The binder covers a patch of helices, strands and loops on the transcriptional regulatory protein SrrA from unclassified Lachnospiraceae, a surface that mixes nonpolar side chains with serines, arginines and acidic residues. All structures and effects on binding here are computed rather than measured, so they may be mistaken.

Target sequence: MQPVTSSVLSFPGLEIKLYQRRVLRDGEDVPLTRLEYGTLAYLASSPGRVFTQEQIFEAVWDMDSDSCHSSVVNVIYNLRKKIEADSRNPMYIKTLLGVGYKFDMQSSGG

Starting nanobody (VHH): DVQLQESGGGLVQAGGSLRLSCAASGSVSRFLLMGWWRQAPGKEREFVARIFKGGNTALADSVKGRFTISIDSAENTLALQMNRLKPEDTAVYYCFADLREIYWGQGTQVTVSS

Predicted structure:
């Protein structure tokens, strides 16, 4: 694997450029808010791992400045609208009802 | 604002070890992502290692098996343990961190003599 791969998280149809805070869907930039990007990068850093809302909040929100702005649920909703082909049948970000969320990596080599 | 300060650089013989530290204003546990890049004379800055909140790590192939990245909770620092150093590891090492935006340190020189 090339060193550049370690600085980018790559999946079918989705690239997350960690040091630019940029996301590409099918090669096109997808503008995300700070919270949307952070949530996506955090989940995608451990594909298949389920994170609770509290874990996502603690990892991505700054408790001193962001705690009152948007909920984890709202951020996930908006993120799916931007990166999923059908946000009601998501390919990347899956809900485990009553548990939390995971980034579910598509198996075609990435 | 976030400030990052590297330490632990210096001169070491080939085969030796060094431990770099990166101190941050505030708690290092609050960053989504921290890591290390390096720049050798006349070369572009290159990725060395990174660690996500929650512990997921990655290292460049050139240092895999020799370097270890970790969060030192007791010292509130990001650490890079560098073992079996080679002259090719000679570079300025930069800490970086992501807290809603990217921050870089000033760098610390590592020189590995043969």
């Amino acid at each position: 694997m090339q060193p550049v791969t370690s600085s980018v998280l790559s999946f079918p149809g989705l690239e997350i450029k960690l040091y630019q805070r940029r996301v590409l869907r099918d090669g096109e930039d997808v503008p995300l808010t700070r919270l949307e990007y952070g949530t996506l990068a955090y989940l995608a850093s451990s594909p298949g791992r389920v994170f609770t809302q509290e874990q996502i909040f603690e990892a991505v929100w700054d408790m001193d400045s962001d705690s009152c702005h948007s909920s984890v649920v709202n951020v996930i909703y908006n993120l799916r609208k931007k990166i999923e082909a059908d946000s009601r049948n998501p390919m990347y970000i899956k809900t485990l009802l009553g548990v939390g969320y995971k980034f579910d990596m598509q198996s075609s080599g990435g | 604002d976030v400030q990052l300060q590297e330490s632990g650089g210096g001169l070491v013989q080939a085969g030796g070890s060094l431990r770099l530290s990166c101190a941050a204003s505030g708690s290092v546990s609050r960053f989504l992502l921290m890591g290390w890049w390096r720049q050798a004379p006349g070369k572009e800055r290159e990725f060395v290692a990174r660690i996500f909140k929650g512990g997921n790590t990655a290292l460049a192939d050139s240092v895999k098996g020799r370097f270890t990245i970790s969060i030192d909770s007791a010292e509130n620092t990001l650490a890079l343990q560098m073992n079996r150093l080679k002259p090719e590891d000679t570079a300025v090492y930069y800490c970086f961190a992501d807290l809603r935006e990217i921050y870089w340190g000033q760098g610390t020189q590592v020189t590995v003599s043969s």

Residues are numbered sequentially along each chain, not by an antibody scheme. All substitutions are in the binder, whose variable loops are CDR1, CDR2 and CDR3. Each design is built on and compared with the current lead, initially the starting nanobody.

## Design 1

What does D98K/I102L do in CDR3? It is predicted to weaken binding greatly. In the current lead, binder D98 forms a salt bridge with target R21, and binder I102 rests against target Y19 and R21. The variant cannot be placed reliably. Lysine may repel the arginine that aspartate attracts, though I102L could also contribute.

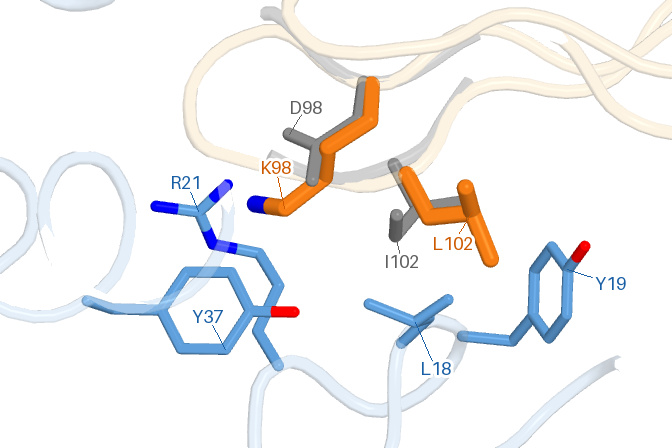
D98K/I102L overlaid on the earlier pose, with old side chains gray, new ones orange and target residues, including Y19 and R21, blue. Only one of the repeated predictions is pictured each time, with dashes for its possible hydrogen bonds; the text goes by what most predictions agree on, which may be fewer bonds.

## Design 2

How does G54N/D98E/R100S fare? Predicted binding weakens sharply, and the binder's position becomes uncertain. Binder G54 only grazes target R49, but binder R100 forms salt bridges with target D62 and D66 and a hydrogen bond with S65. Serine cannot supply those bridges, and glutamate at 98, though still acidic, may be too long for target R21.

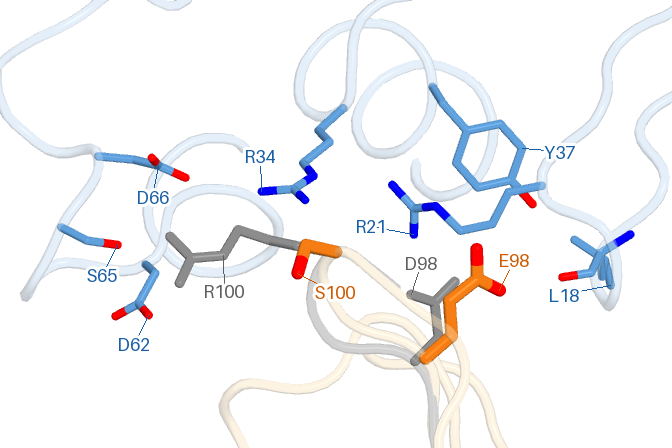
D98E/R100S overlaid on the earlier pose, near target R21, D62 and D66.

## Design 3

What follows from L32Y/N56E/R100K? The set is predicted to weaken binding markedly. Beforehand, binder L32 in CDR1 lies against target G38 and Y42, and binder N56 in CDR2 hydrogen-bonds to the backbone of target S45. With no dependable model of the variant, crowding by tyrosine, glutamate's charge and lysine's shorter reach are all possible causes.

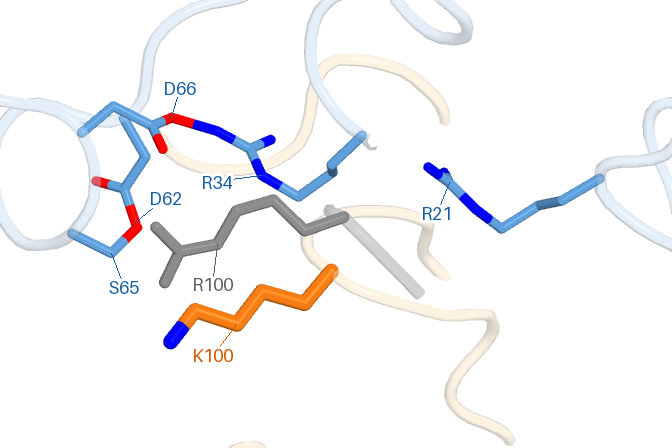
R100K with target R34, D62 and D66.

## Design 4

Does K53R/N56G/L99S help or hurt? It is predicted to weaken binding. Binder R53 keeps lysine's hydrogen bond to the backbone of target E58, but glycine at 56 loses the bond to target S45. Binder S99 takes over R100's backbone hydrogen bond to target R21. Meanwhile, binder R100 loses its salt bridge to target D62, and binder I102 leaves target R21. The losses apparently outweigh the gains.

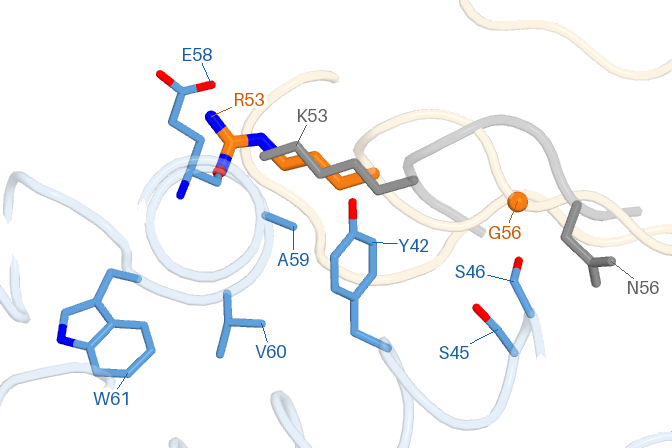
K53R/N56G beside target S45, S46 and E58.

## Design 5

What about F52I/K53S/E101R? A large weakening of binding is predicted, with no trustworthy placement. Binder F52 in CDR2 sits against target L18, A41 and S45, a patch that isoleucine may fill poorly. Serine at 53 probably cannot reach target E58, and arginine at 101 would bring positive charge near target R21 and R34.

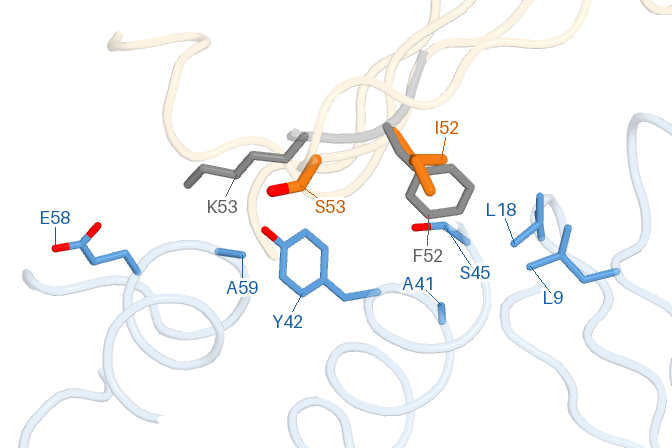
F52I/K53S overlaid on the earlier pose, near target L18, A41 and E58.

## Design 6

How does L33I/F96D compare? The pair is predicted to weaken binding. Binder position 33 touches target L18 with either side chain, whereas framework position 96 loses its contact with target Y19. Trading an aromatic ring for a small acid is the likelier cause, despite new hydrogen bonds elsewhere to target A59 and R34.

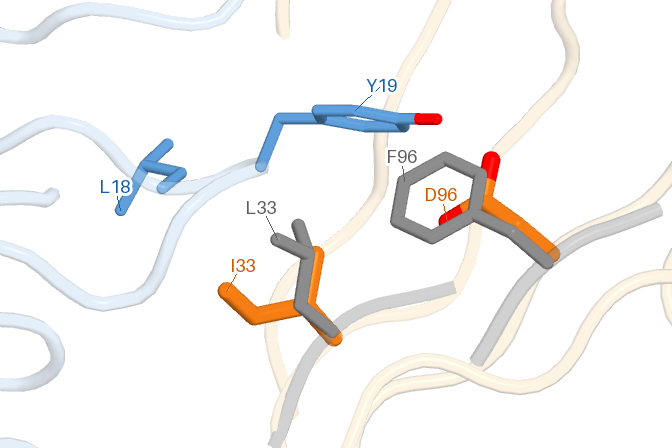
L33I/F96D with target L18 and Y19.

## Design 7

What happens with N56S/L99R/E101G? It is predicted to strengthen binding and becomes the current lead. Binder L99 has no lasting contact, whereas R99 forms a salt bridge with target D62. Binder S56 keeps the hydrogen bond to the backbone of target S45 and also nestles against that residue, while binder position 101 stays peripheral. These gains seem to offset the loss of binder K53's bond to target E58 and binder R100's bonds to target R21 and D62.

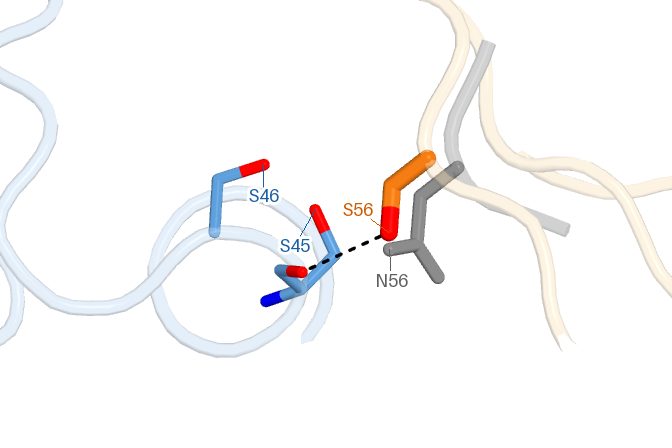
N56S beside target S45 and S46.

## Design 8

Where does L33K/R50M/R100S take the binder? Binding is predicted to weaken severely, and no reliable arrangement emerges. In the current lead, binder L33 and R50 only brush target L18, while binder R100 leans on target D62. A charge near that leucine, or lost bulk at 100, could be responsible.

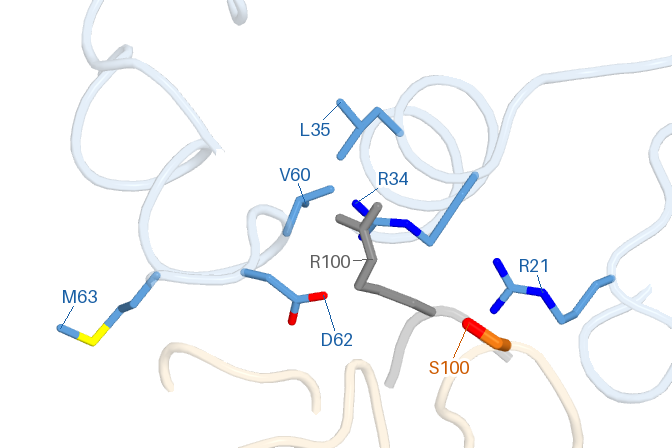
R100S with target R21, R34 and D62.

## Design 9

What is the effect of R30S/F52L/K53S? It is predicted to weaken binding substantially. Binder R30 forms a salt bridge with target D62 in the current lead, F52 covers the patch around target A41, and K53 meets target A59. Every replacement is smaller and may give up contact, but the new complex is too uncertain to confirm this.

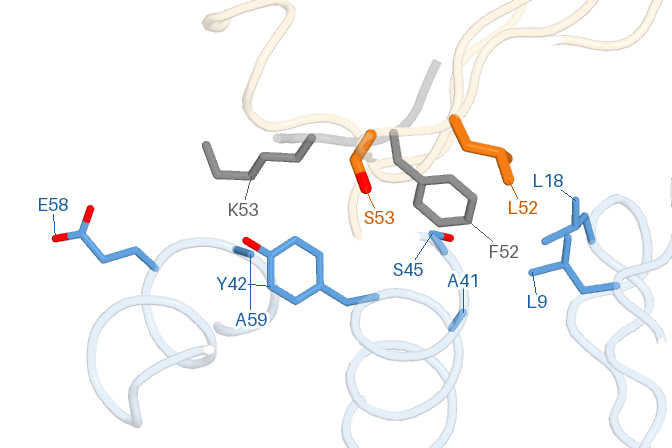
F52L/K53S near target L18, A41 and A59.

## Design 10

How does the interface respond to L33M/D98W/R100Y? Predicted binding weakens greatly, leaving the binder's placement unresolved. Tryptophan at 98 cannot keep the salt bridge to target R21, and the new aromatic rings may crowd CDR3. Binder L33 has little contact to lose.

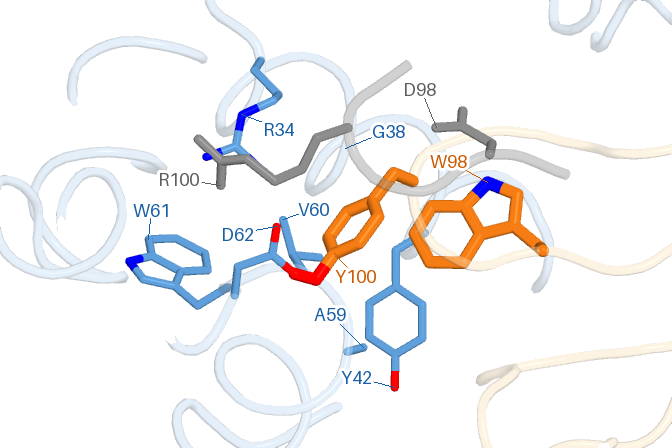
D98W/R100Y with target R34, Y42 and D62.

## Design 11

What comes of R99K/R100I? The pair is predicted to strengthen binding and is carried forward in the current lead. In place of arginine's salt bridge, binder K99 hydrogen-bonds to the backbone of target E58, A59 and W61 and lies along V60, W61 and D62. Its compact ammonium group plausibly suits the carbonyl oxygens exposed where a helix ends. Binder I100 rests against target R34 and D62, removing a positive charge from beside R34. Either substitution, or both, may account for the gain.

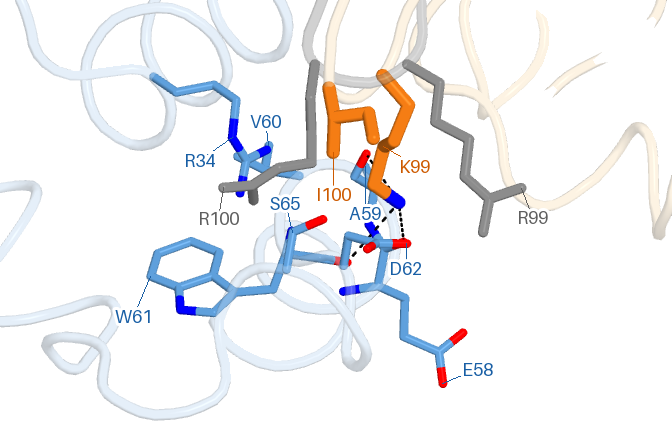
R99K/R100I among target R34, E58, A59, W61 and D62.

## Design 12

How does S56Q/G101F turn out? It is predicted to weaken binding sharply. Binder Q56 still touches target S45 but loses the hydrogen bond, and the backbone of binder G54 loses its bond to target R49. Glutamine may be too long here. Binder F101, like glycine, hardly reaches target R21, so the contacts leave its role unexplained.

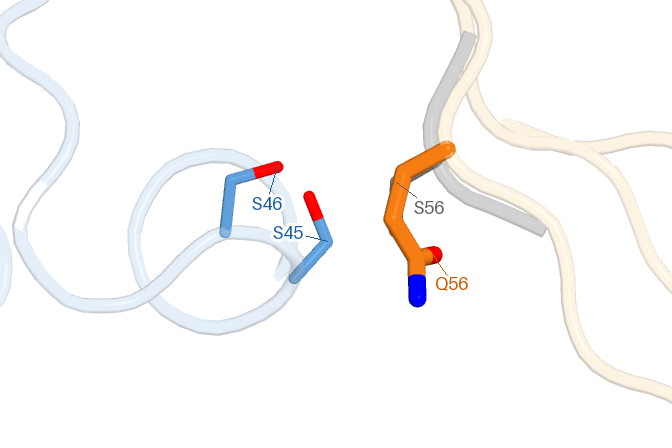
S56Q next to target S45 and S46.

## Design 13

What does L32I/F52L/I100R bring? A major weakening of binding is predicted, with no credible bound arrangement. Reshaping binder positions 32 and 52 may spoil their fit along the target helix bearing G38, A41 and Y42, even though both stay hydrophobic. Arginine at 100 would also return positive charge to the vicinity of target R34.

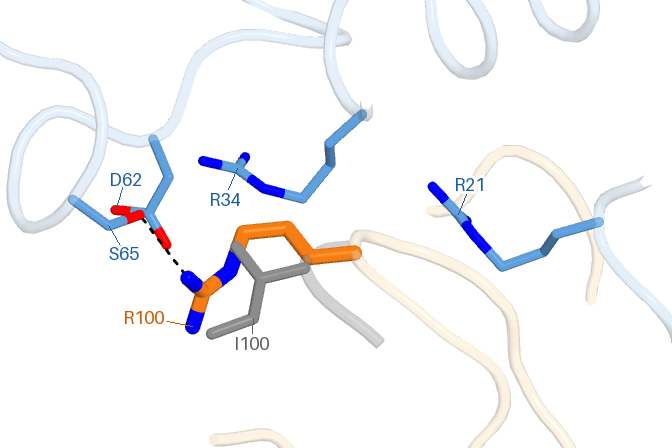
I100R with target R34, D62 and S65.

## Design 14

And K99S/I100R? It is predicted to weaken binding greatly. Binder S99 keeps none of lysine's hold on the target backbone. Binder R100 gains a salt bridge with target D62 and a hydrogen bond with S65, but sits close to the like-charged R34. These new bonds apparently cannot replace what is lost.

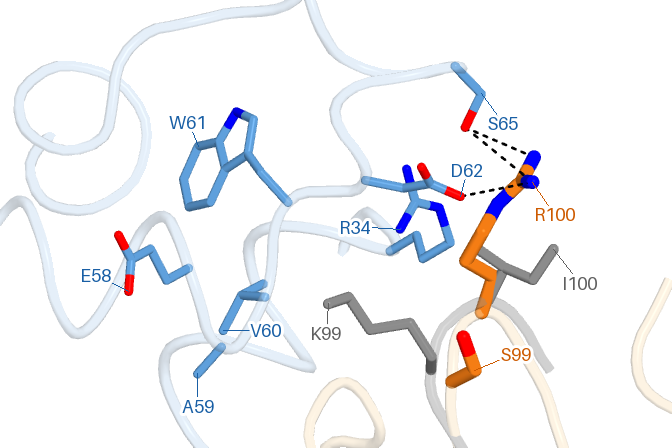
K99S/I100R near target R34, E58, W61 and D62.

## Design 15

Which way does K53G/S56R/L59R go? Binding is predicted to weaken markedly, and the model cannot settle on a placement. Glycine removes the side chain lying against target E58 and A59, and arginine may not fit where serine meets target S45. Binder L59 only skims target S6, so its part is unclear.

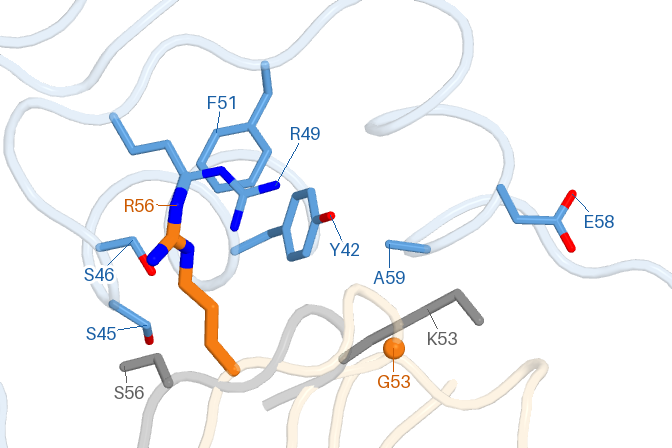
K53G/S56R beside target S45, R49, E58 and A59.

## Design 16

What results from L32I/K53R/K99S? The combination is predicted to weaken binding severely, and the binder shifts on the target. Binder I32 loses leucine's close fit against target G38 and Y42, R53 retains target A59 but not E58, and S99 merely grazes target R21. Loosening several neighboring contacts together may explain the shift.

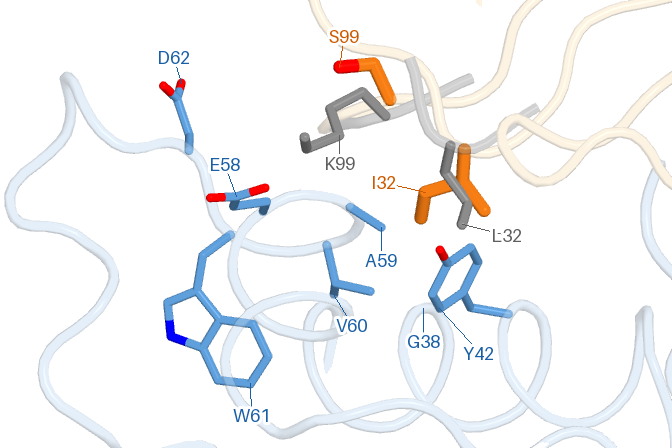
L32I/K99S with target G38, Y42, A59 and W61.

## What does this target want?

Design 11 is the best overall, carrying N56S/L99K/R100I/E101G relative to the start. Together these substitutions are predicted to strengthen binding greatly, although confidence in the modelled interface is only moderate.

Its sequence: DVQLQESGGGLVQAGGSLRLSCAASGSVSRFLLMGWWRQAPGKEREFVARIFKGGSTALADSVKGRFTISIDSAENTLALQMNRLKPEDTAVYYCFADKIGIYWGQGTQVTVSS

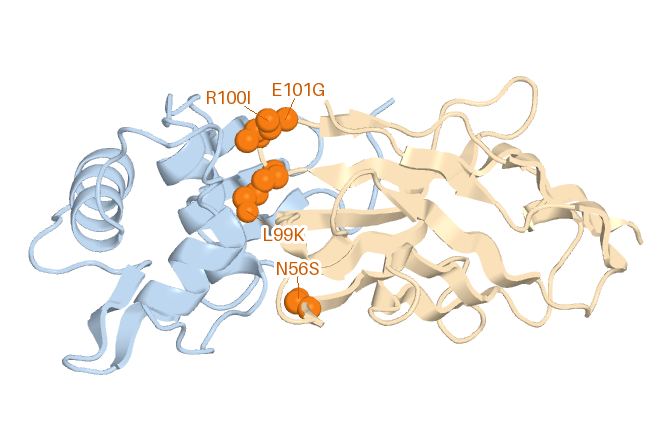
The whole final complex, with the target pale blue, the binder pale orange and side chains that differ from the start as orange spheres.

Every design changes several residues, so preferences at single positions are inferences. In the binder's CDR3, the predictions favor aspartate at 98 for target R21, lysine at 99 for the backbone of target E58, A59 and W61, and, alongside that lysine, isoleucine at 100 against target R34 and D62.

Along the target helix, they favor leucine at binder position 32, phenylalanine at 52 and a small hydrogen-bonding serine at 56. Binder K53 lies against target E58 and A59, and the backbone of binder G54 bonds to target R49. Binder W37, I102 and W104 give target Y19 nonpolar partners, while binder F47 covers target S6 and S7.

The predictions favor keeping these fits intact and avoiding combinations that replace the aspartate at 98, shorten 99 to serine, put a long side chain at 56, reshape 32 or remove the aromatic ring at 52 or 96.